# Shaping a minibinder against a cupin from Roseobacteraceae

The target is a quercetin dioxygenase-like cupin family protein from Roseobacteraceae, possibly a single domain of it. Its site spans strands and loops, mixing arginines and aspartates with prolines and other nonpolar residues.

Target sequence: MTGAVVHIREADTRLDAWDDPARGRVNFRTLVDAEHGPSASIVQGIVEMRAGQVERRHHHDRPETGYVIEGEGFLLAGPDRVAIGAGDAVFVPAGLIHGWSAPDGPMRVLFTFAADRLSDVPYHWENA

Starting 64-residue minibinder: REVEDMTPEEREREKREFFRALDSLGREYERELKRNPEDSESIRRELEAELRSWLEWYEERFGR

Modelled complex:
């Protein structure tokens, strides 16, 4: 169905997770990428953190955007702790070490990368 | 891999690795306190929340 409009319902996407102390504990869904549905040059997904959950400091070889759908927490951006909440957008430059935390969760963040697949985006964990 | 599928040796190794990771977590928060001394109370609360989350995970995974 090349060239057709793609309509993805969040509830129909797979809920994935990692729960590894070295990388953190998050749940996420890939809404749009070439691996989980119709092919696109844009990765779009949602990361979810409950209270106390963290995505540990890491960096990518490309920029990332985030938009906080719900809740509040922090973007740890280099030396800075940036308070973020529903309605906020962030831009994380390529190479910048960053992490996410939701001490009083829950927090849901729409994330995007310029890539065909989420699996094409390297995660370089600071403590790995 | 699900806990039910692990040998006793694999299970004990995973428990040891978990507690080593918690020690590393504590050292990370010490670094955060140094980076942001003005936020020390918030950072300590974040540590407590994260530790609670991981201990609940541990109990769910290994509690019997």
């Amino acid at each position: 169905m090349t060239g057709a409009v793609v309509h993805i319902r969040e509830a129909d996407t797979r809920l994935d997770a990692w729960d590894d102390p070295a990388r953190g504990r998050v749940n996420f869904r890939t809404l749009v990428d070439a691996e989980h549905g119709p092919s696109a040059s844009i990765v779009q997904g949602i990361v979810e953190m409950r209270a106390g959950q963290v995505e540990r400091r890491h960096h990518h070889d490309r920029p990332e955007t985030g938009y906080v759908i719900e809740g509040e927490g922090f973007l740890l951006a280099g030396p800075d702790r940036v308070a973020i909440g529903a309605g906020d957008a962030v831009f994380v430059p390529a190479g910048l070490i960053h992490g996410w935390s939701a001490p009083d969760g829950p927090m849901r963040v729409l994330f995007t990368f310029a890539a065909d697949r989420l699996s094409d985006v390297p995660y370089h964990w600071e403590n790995a | 891999r699900e806990v039910e599928d692990m040998t006793p040796e694999e299970r004990e190794r995973e428990k040891r690795e978990f507690f080593r990771a918690l020690d590393s977590l504590g050292r990370e928060y010490e670094r955060e306190l140094k980076r942001n001394p003005e936020d020390s109370e918030s950072i300590r609360r974040e540590l407590e929340a994260e530790l609670r989350s991981w201990l609940e995970w541990y109990e769910e995974r290994f509690g019997r």

Binder helix 1 runs from target P21 past R56 and R57, the connecting loop meets target P79 and R81, and helix 2 returns across target P103 and V54 to R25 and D19. All structures here are computer models, and all binding effects are predicted from them rather than measured.

## Round 1: E28V and Y29E

In helix 1, binder E28 forms a salt bridge with target R56 and a hydrogen bond to N127, while binder Y29 grazes target V54. Replacing both ranks far worse than the start, which remains the running best. The variant has no reliable placement. Removing an acid beside an arginine is a plausible cause, though the tyrosine may matter too.

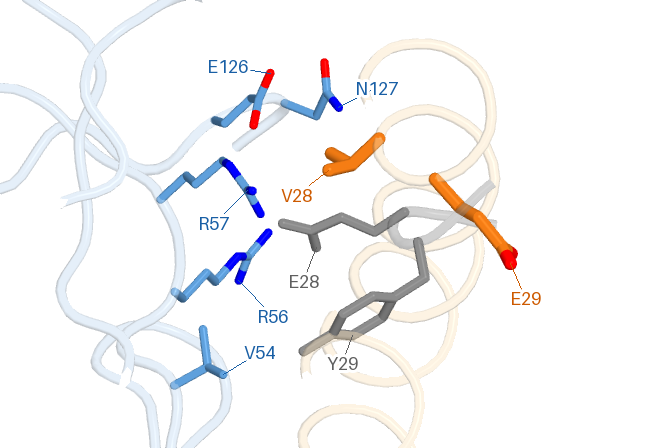
E28V and Y29E, with old side chains gray, new ones orange, and target V54, R56, R57 and N127 blue. In every panel, a dashed line is a polar contact in that particular model; a bond that most other predictions lack is treated as absent in the text.

## Round 2: E32D

Binder E32, a turn further along, pairs with target R57. Shortening it to aspartate is expected to help, and this becomes the running best. The salt bridge survives, binder A21 gains packing on target A22, and both its backbone and binder S24 now hydrogen-bond to target R56. Some helix 2 polar contacts lapse, but the shorter acid probably seats helix 1 better.

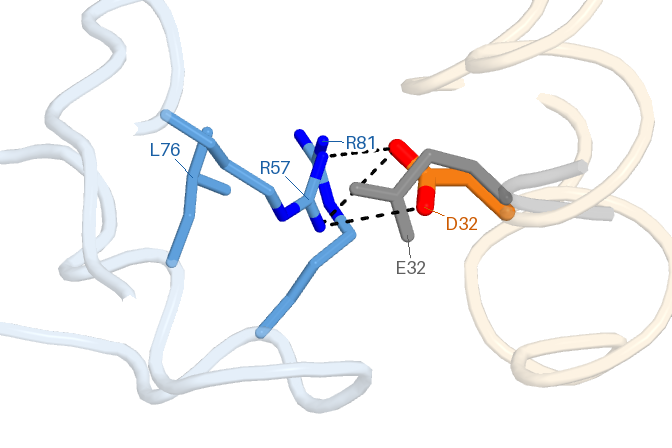
E32D beside target R57, L76 and R81.

## Round 3: E46T and E50R

Both helix 2 glutamates lie against target V54, and binder E46 also bridges to target R81. Predicted affinity is far lower with these substitutions, so they are dropped. No convincing binding mode emerges. Removing acids and adding an arginine probably suits this arginine-rich surface poorly.

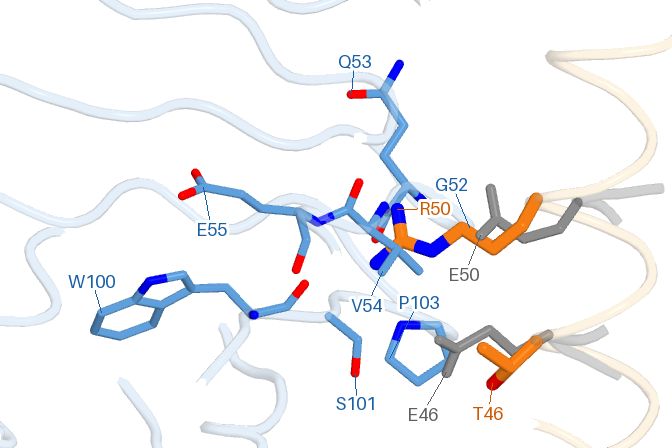
E46T and E50R laid onto the earlier pose, near target V54, S101 and P103.

## Round 4: D39F and S53A

Binder D39, in the loop, only brushes target R81, and binder S53 in helix 2 hydrogen-bonds to target R25. The pair ranks better and is carried forward. The phenylalanine rests on target F74 and R81, while the alanine sits against R25. An aromatic ring suits both another ring and arginine's flat charged group, which may explain the gain, although neither substitution is tested alone.

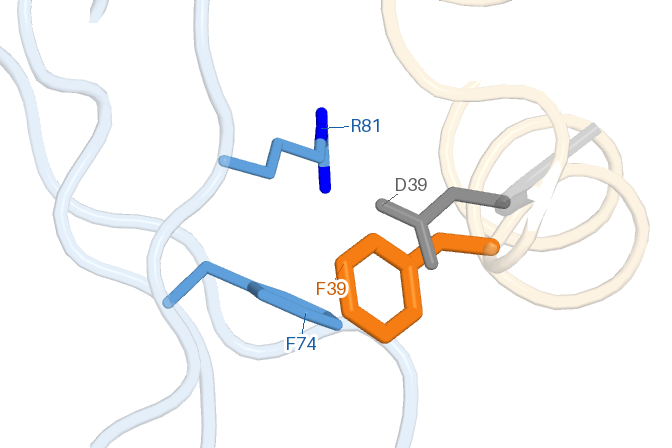
D39F with target F74 and R81.

## Round 5: L25A and I43Q

Binder L25 in helix 1 leans on target R56, as binder I43 in helix 2 does on target R81. Changing both is expected to hurt, and the running best stands. The alanine still touches R56, but the binder shifts, taking the glutamine to target G52 and V54. Binder F18 leaves target P21, and binder D32 leaves target R81. The original hydrophobic side chains may help hold the helices in register.

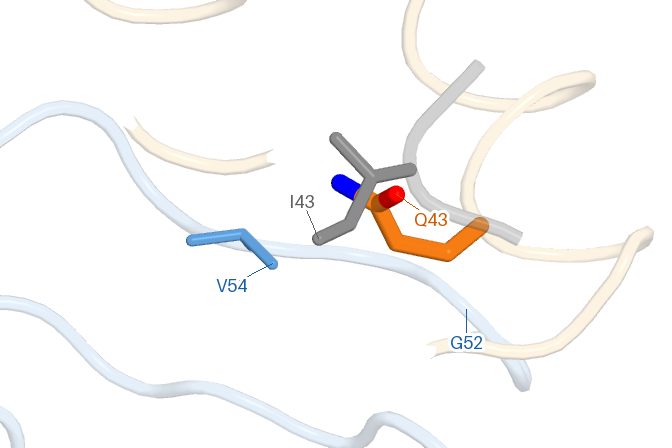
I43Q near target G52 and V54, with the old binder laid onto the new pose.

## Round 6: A21I and R35Y

On helix 1, binder A21 touches target P21, and binder R35 lies on target P79 while pairing with D80. Predicted affinity is higher, giving a new running best. The isoleucine covers target P21 and A22, and the tyrosine keeps P79 without the salt bridge. Binder R20 and W57 gain hydrogen bonds to the target backbone at N127 and D19, respectively. Better nonpolar cover of the prolines plausibly contributes.

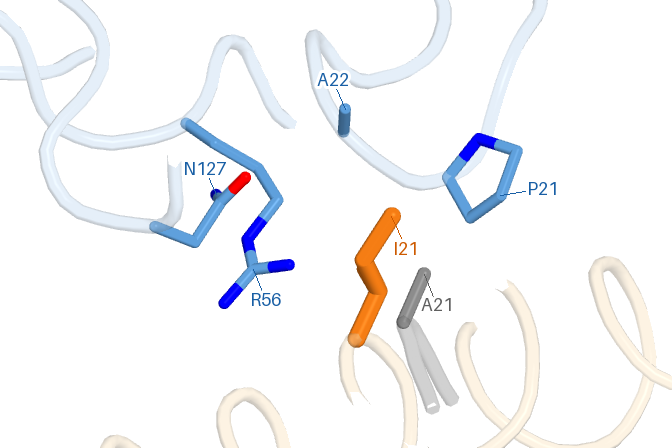
A21I among target P21, A22, R56 and N127.

## Round 7: S24L and W54V

Binder S24 in helix 1 hydrogen-bonds to target R56, and binder W54 in helix 2 spreads over target D19, D20, P21, G24 and R25. This variant ranks far worse and is set aside. The leucine finds target A22 and N127, but the valine makes no lasting contact, and binder E28 loses its bridge to target R57. Losing the hydroxyl and the broad ring could each be costly.

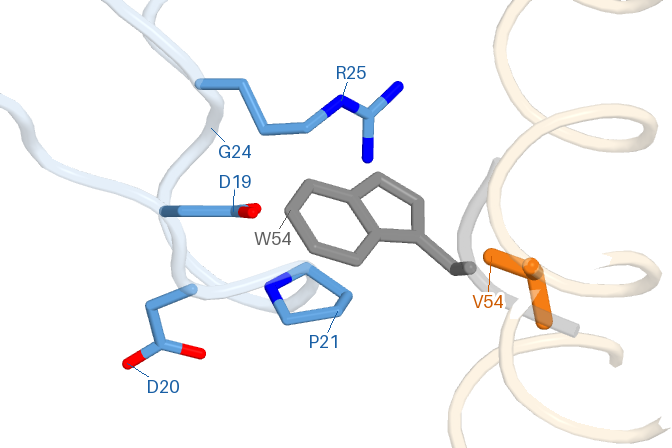
W54V opposite target D19, D20, P21, G24 and R25.

## Round 8: E28P and W57N

Binder E28 now pairs with target R56 and R57. Binder W57, late in helix 2, bonds to the backbone of target D19 and covers D20 and P21. Together the substitutions are expected to hurt greatly, and neither is kept. The binder's position becomes uncertain. Proline removes the charge and probably distorts helix 1, while asparagine offers much less surface than tryptophan.

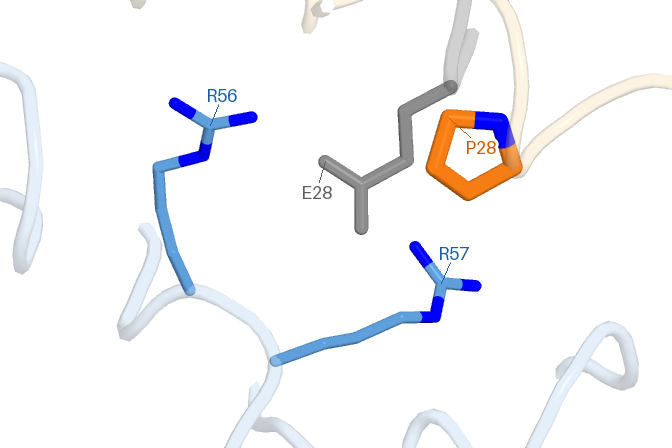
E28P overlaid on the earlier pose, with target R56 and R57.

## Round 9: Y35W and W54L

Binder Y35 rests on target P79, and binder W54 covers the target patch between D19 and R25. With both replaced, the design ranks worse and is not retained. The new tryptophan still meets P79, but the leucine reaches only target P21, and binder W57 loses target D19 and D20. Thinner contact around binder position 54 seems the likelier cause.

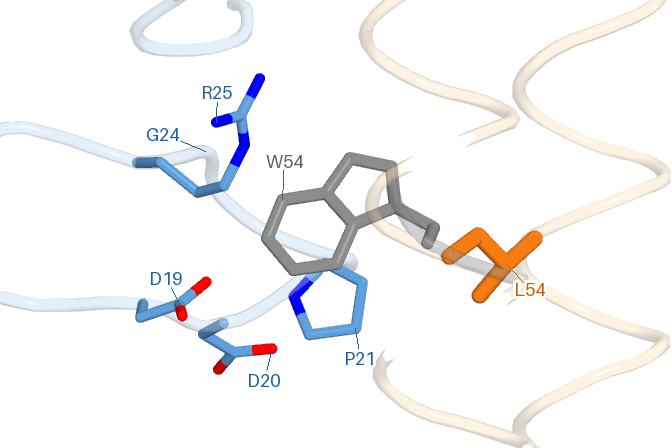
W54L facing target D19, D20, P21, G24 and R25.

## Round 10: I21F and S42F

Binder I21 sits on target P21 and A22, while binder S42, early in helix 2, skims target F74 and P103. Phenylalanine at both positions gives much lower predicted affinity, so the running best holds. Ring 21 meets target P21 and R56, and ring 42 meets F74, P103 and D104. However, binder R20 loses target N127, and binder S24 and L25 lose R56. The added bulk may push helix 1 out of place.

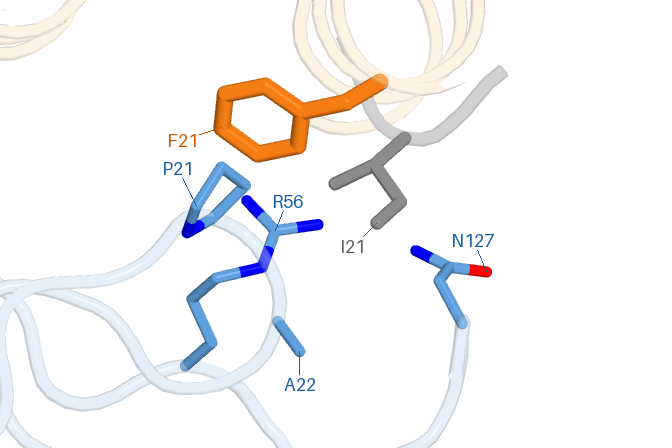
I21F with target P21, A22, R56 and N127.

## Round 11: S42W and E50D

Binder S42 is only just within reach of target F74 and P103, and binder E50 lies along target V54. The combination ranks far worse and is discarded. There is no dependable pose to interpret, but tryptophan may crowd the interface, and aspartate has less aliphatic length to offer the valine.

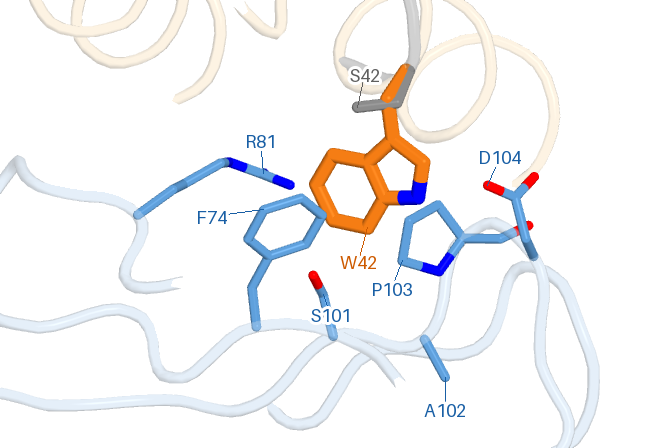
S42W placed on the earlier pose, near target F74, R81, P103 and D104.

## Round 12: Y29L and N36D

Binder Y29 has marginal contact with target V54 and R81. In the loop, binder N36 hydrogen-bonds to the backbone of target P79 and R81 and nestles against D80 and R81. Predicted affinity is far lower, and the pair is dropped. The modelled complex is unreliable. Aspartate lacks the amide's hydrogen-bond donor and may be repelled by target D80, though losing the tyrosine could also contribute.

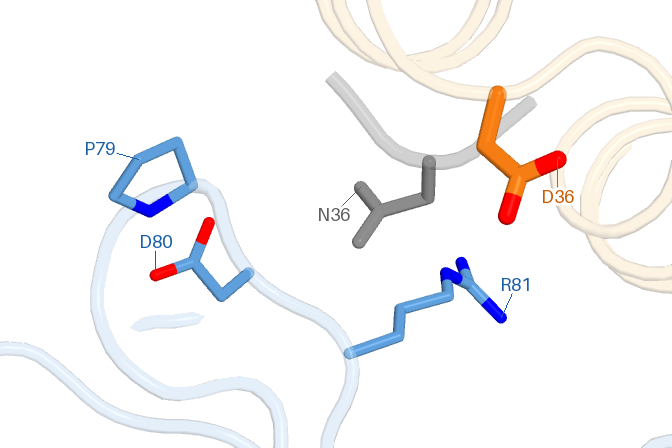
N36D superposed on the earlier pose, beside target P79, D80 and R81.

## Round 13: E28L and S42A

Binder E28 bridges to target R56 and R57, whereas binder S42 hardly meets target F74 and P103. These substitutions are expected to hurt badly, leaving the running best unchanged. No clear docking arrangement results. Every variant lacking E28 has fared similarly, which points to its charge, although each carries a second substitution.

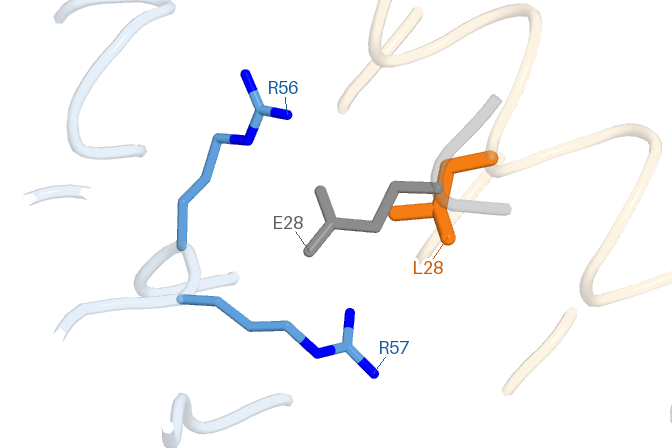
E28L on the earlier pose, next to target R56 and R57.

## Round 14: E50F and W54D

Binder E50 touches target V54, and one turn away binder W54 covers target D19, D20, P21, G24 and R25. The variant ranks better and becomes the running best. The phenylalanine lies against target G24, V54 and R56, while the aspartate keeps P21 and forms a salt bridge with R25.

In effect, ring and acid trade places. The new ring probably makes up for lost packing, and aspartate offers a charge pairing that valine and leucine could not. Neither substitution can be credited alone.

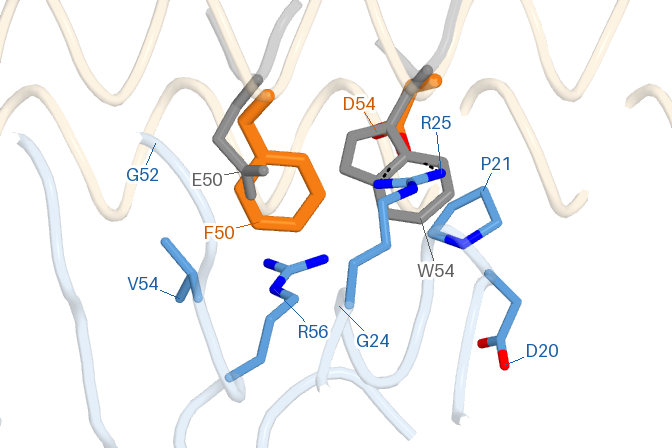
E50F and W54D with target P21, G24, R25, V54 and R56.

## Round 15: S24G

Binder S24 hydrogen-bonds to target R56, and glycine removes its side chain. This lone substitution makes predicted affinity far lower and is not kept. The binder no longer settles into a trustworthy pose. The lost hydrogen bond is a likely cause, consistent with round 7, and glycine may also loosen the helix.

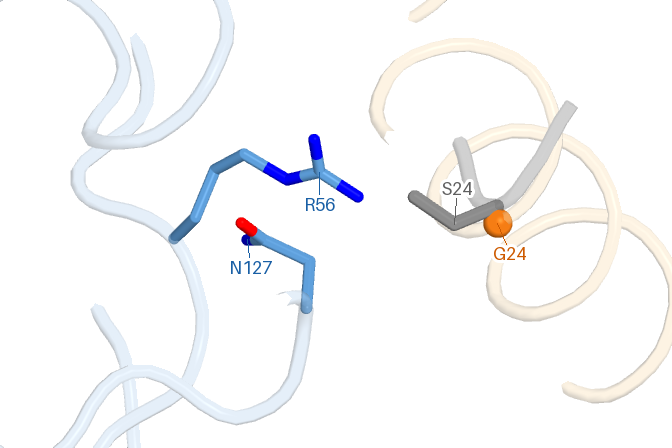
S24G laid onto the earlier pose, with target R56 and N127.

## Round 16: E46R and A49V

Binder E46 pairs with target R81, hydrogen-bonds to S101 and lies against V54 and P103. Its helix 2 neighbour A49 grazes target G52. The design ranks far worse, so both original residues stay. Its placement is unresolved. Reversing the charge beside target R81 probably causes repulsion, and valine is also less suited to a helix than alanine.

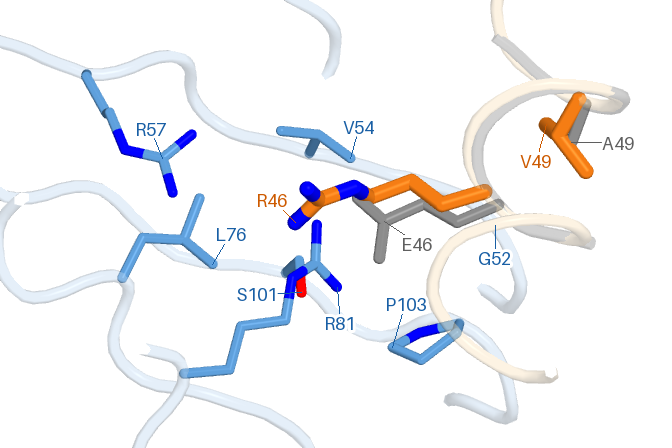
E46R and A49V overlaid on the earlier pose, near target G52, V54, R81, S101 and P103.

## Round 17: F39L and E46P

Binder F39 covers target F74 and R81, and binder E46 engages that same arginine along with target V54, S101 and P103. Replacing them is expected to hurt severely, and the running best stands. No credible complex forms in the prediction. Proline sacrifices the salt bridge and may kink helix 2, while leucine gives up the aromatic face.

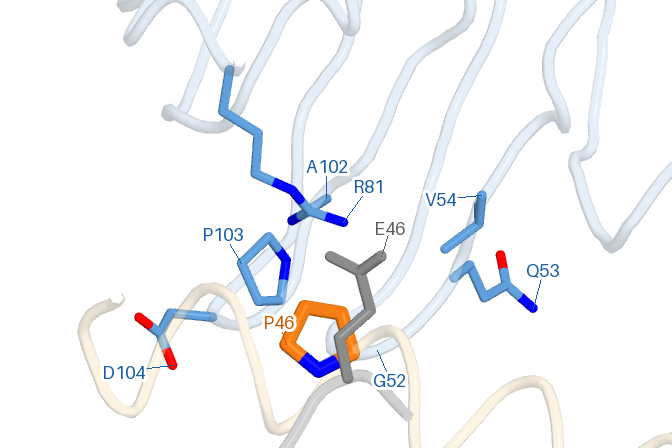
E46P placed on the earlier pose, among target V54, R81 and P103.

## Round 18: L25N and F50Y

Binder L25 and F50 both press on target R56, with F50 also reaching target G24 and V54. Predicted affinity is much lower, and neither substitution is carried forward. The binding geometry is uncertain. Both changes add polar groups where nonpolar side chains sat, possibly burying them without hydrogen-bond partners.

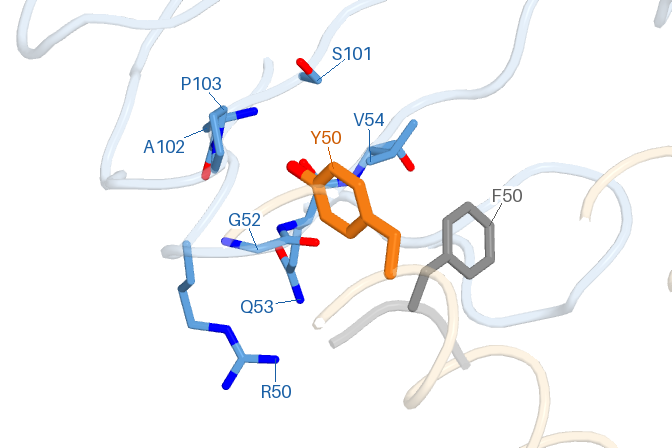
F50Y superposed on the earlier pose, near target G52, V54, S101 and P103.

## Round 19: F50M and W57M

Binder F50 contacts target G24, V54 and R56, while binder W57 covers target D20 and P21 and bonds to the D19 backbone. The double methionine variant ranks worse and is dropped. Binder M50 keeps V54 and R56 but misses G24, and binder M57 touches target D19 through P21 without the hydrogen bond. Flexible chains seem to replace the rings only in part.

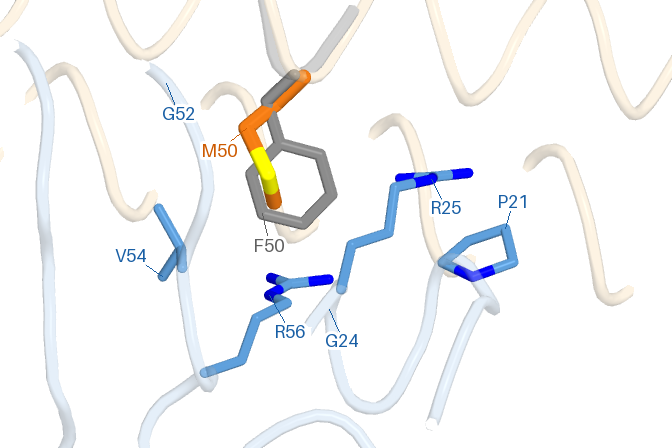
F50M beside target G24, R25, V54 and R56.

## What this target wants from a binder

The overall best is the design from round 14, which carries A21I, E32D, R35Y, D39F, E50F, S53A and W54D. It ranks far better than the start, and its interface is predicted with confidence.

Final sequence: REVEDMTPEEREREKREFFRILDSLGREYERDLKYNPEFSESIRRELEAFLRADLEWYEERFGR

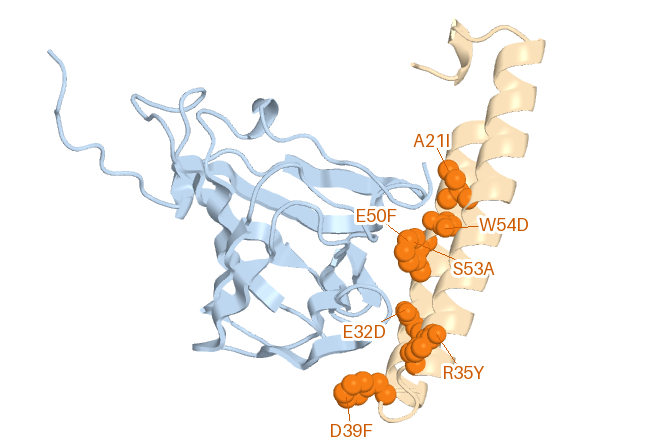
The whole final complex, with the target pale blue, the binder pale orange and side chains that differ from the start as orange spheres.

The predictions favor acids facing the target's arginines: binder E28 at target R56 and R57, the short D32 at R57 and R81, E46 at R81, and D54 at R25. They also favor specific hydrogen bonds, from binder S24 to target R56 and from binder N36 and W57 to the target backbone.

Around these, the preferred packing is nonpolar. Binder I21 and Y35 cover target P21 and P79, binder L25 and I43 flank target R56 and R81, and the binder's rings at 39 and 50 meet target F74 and V54. Binder position 54 does well as tryptophan alongside E50, and better as aspartate alongside F50.

The predictions disfavor losing the acids at binder positions 28 and 46, putting proline or glycine at the helical contacts tested, adding large rings at 21 or 42, placing an acid at 36, and making 25 or 43 polar. Only E32D and S24G are tested alone, so the other preferences are inferred from paired substitutions and modelled contacts.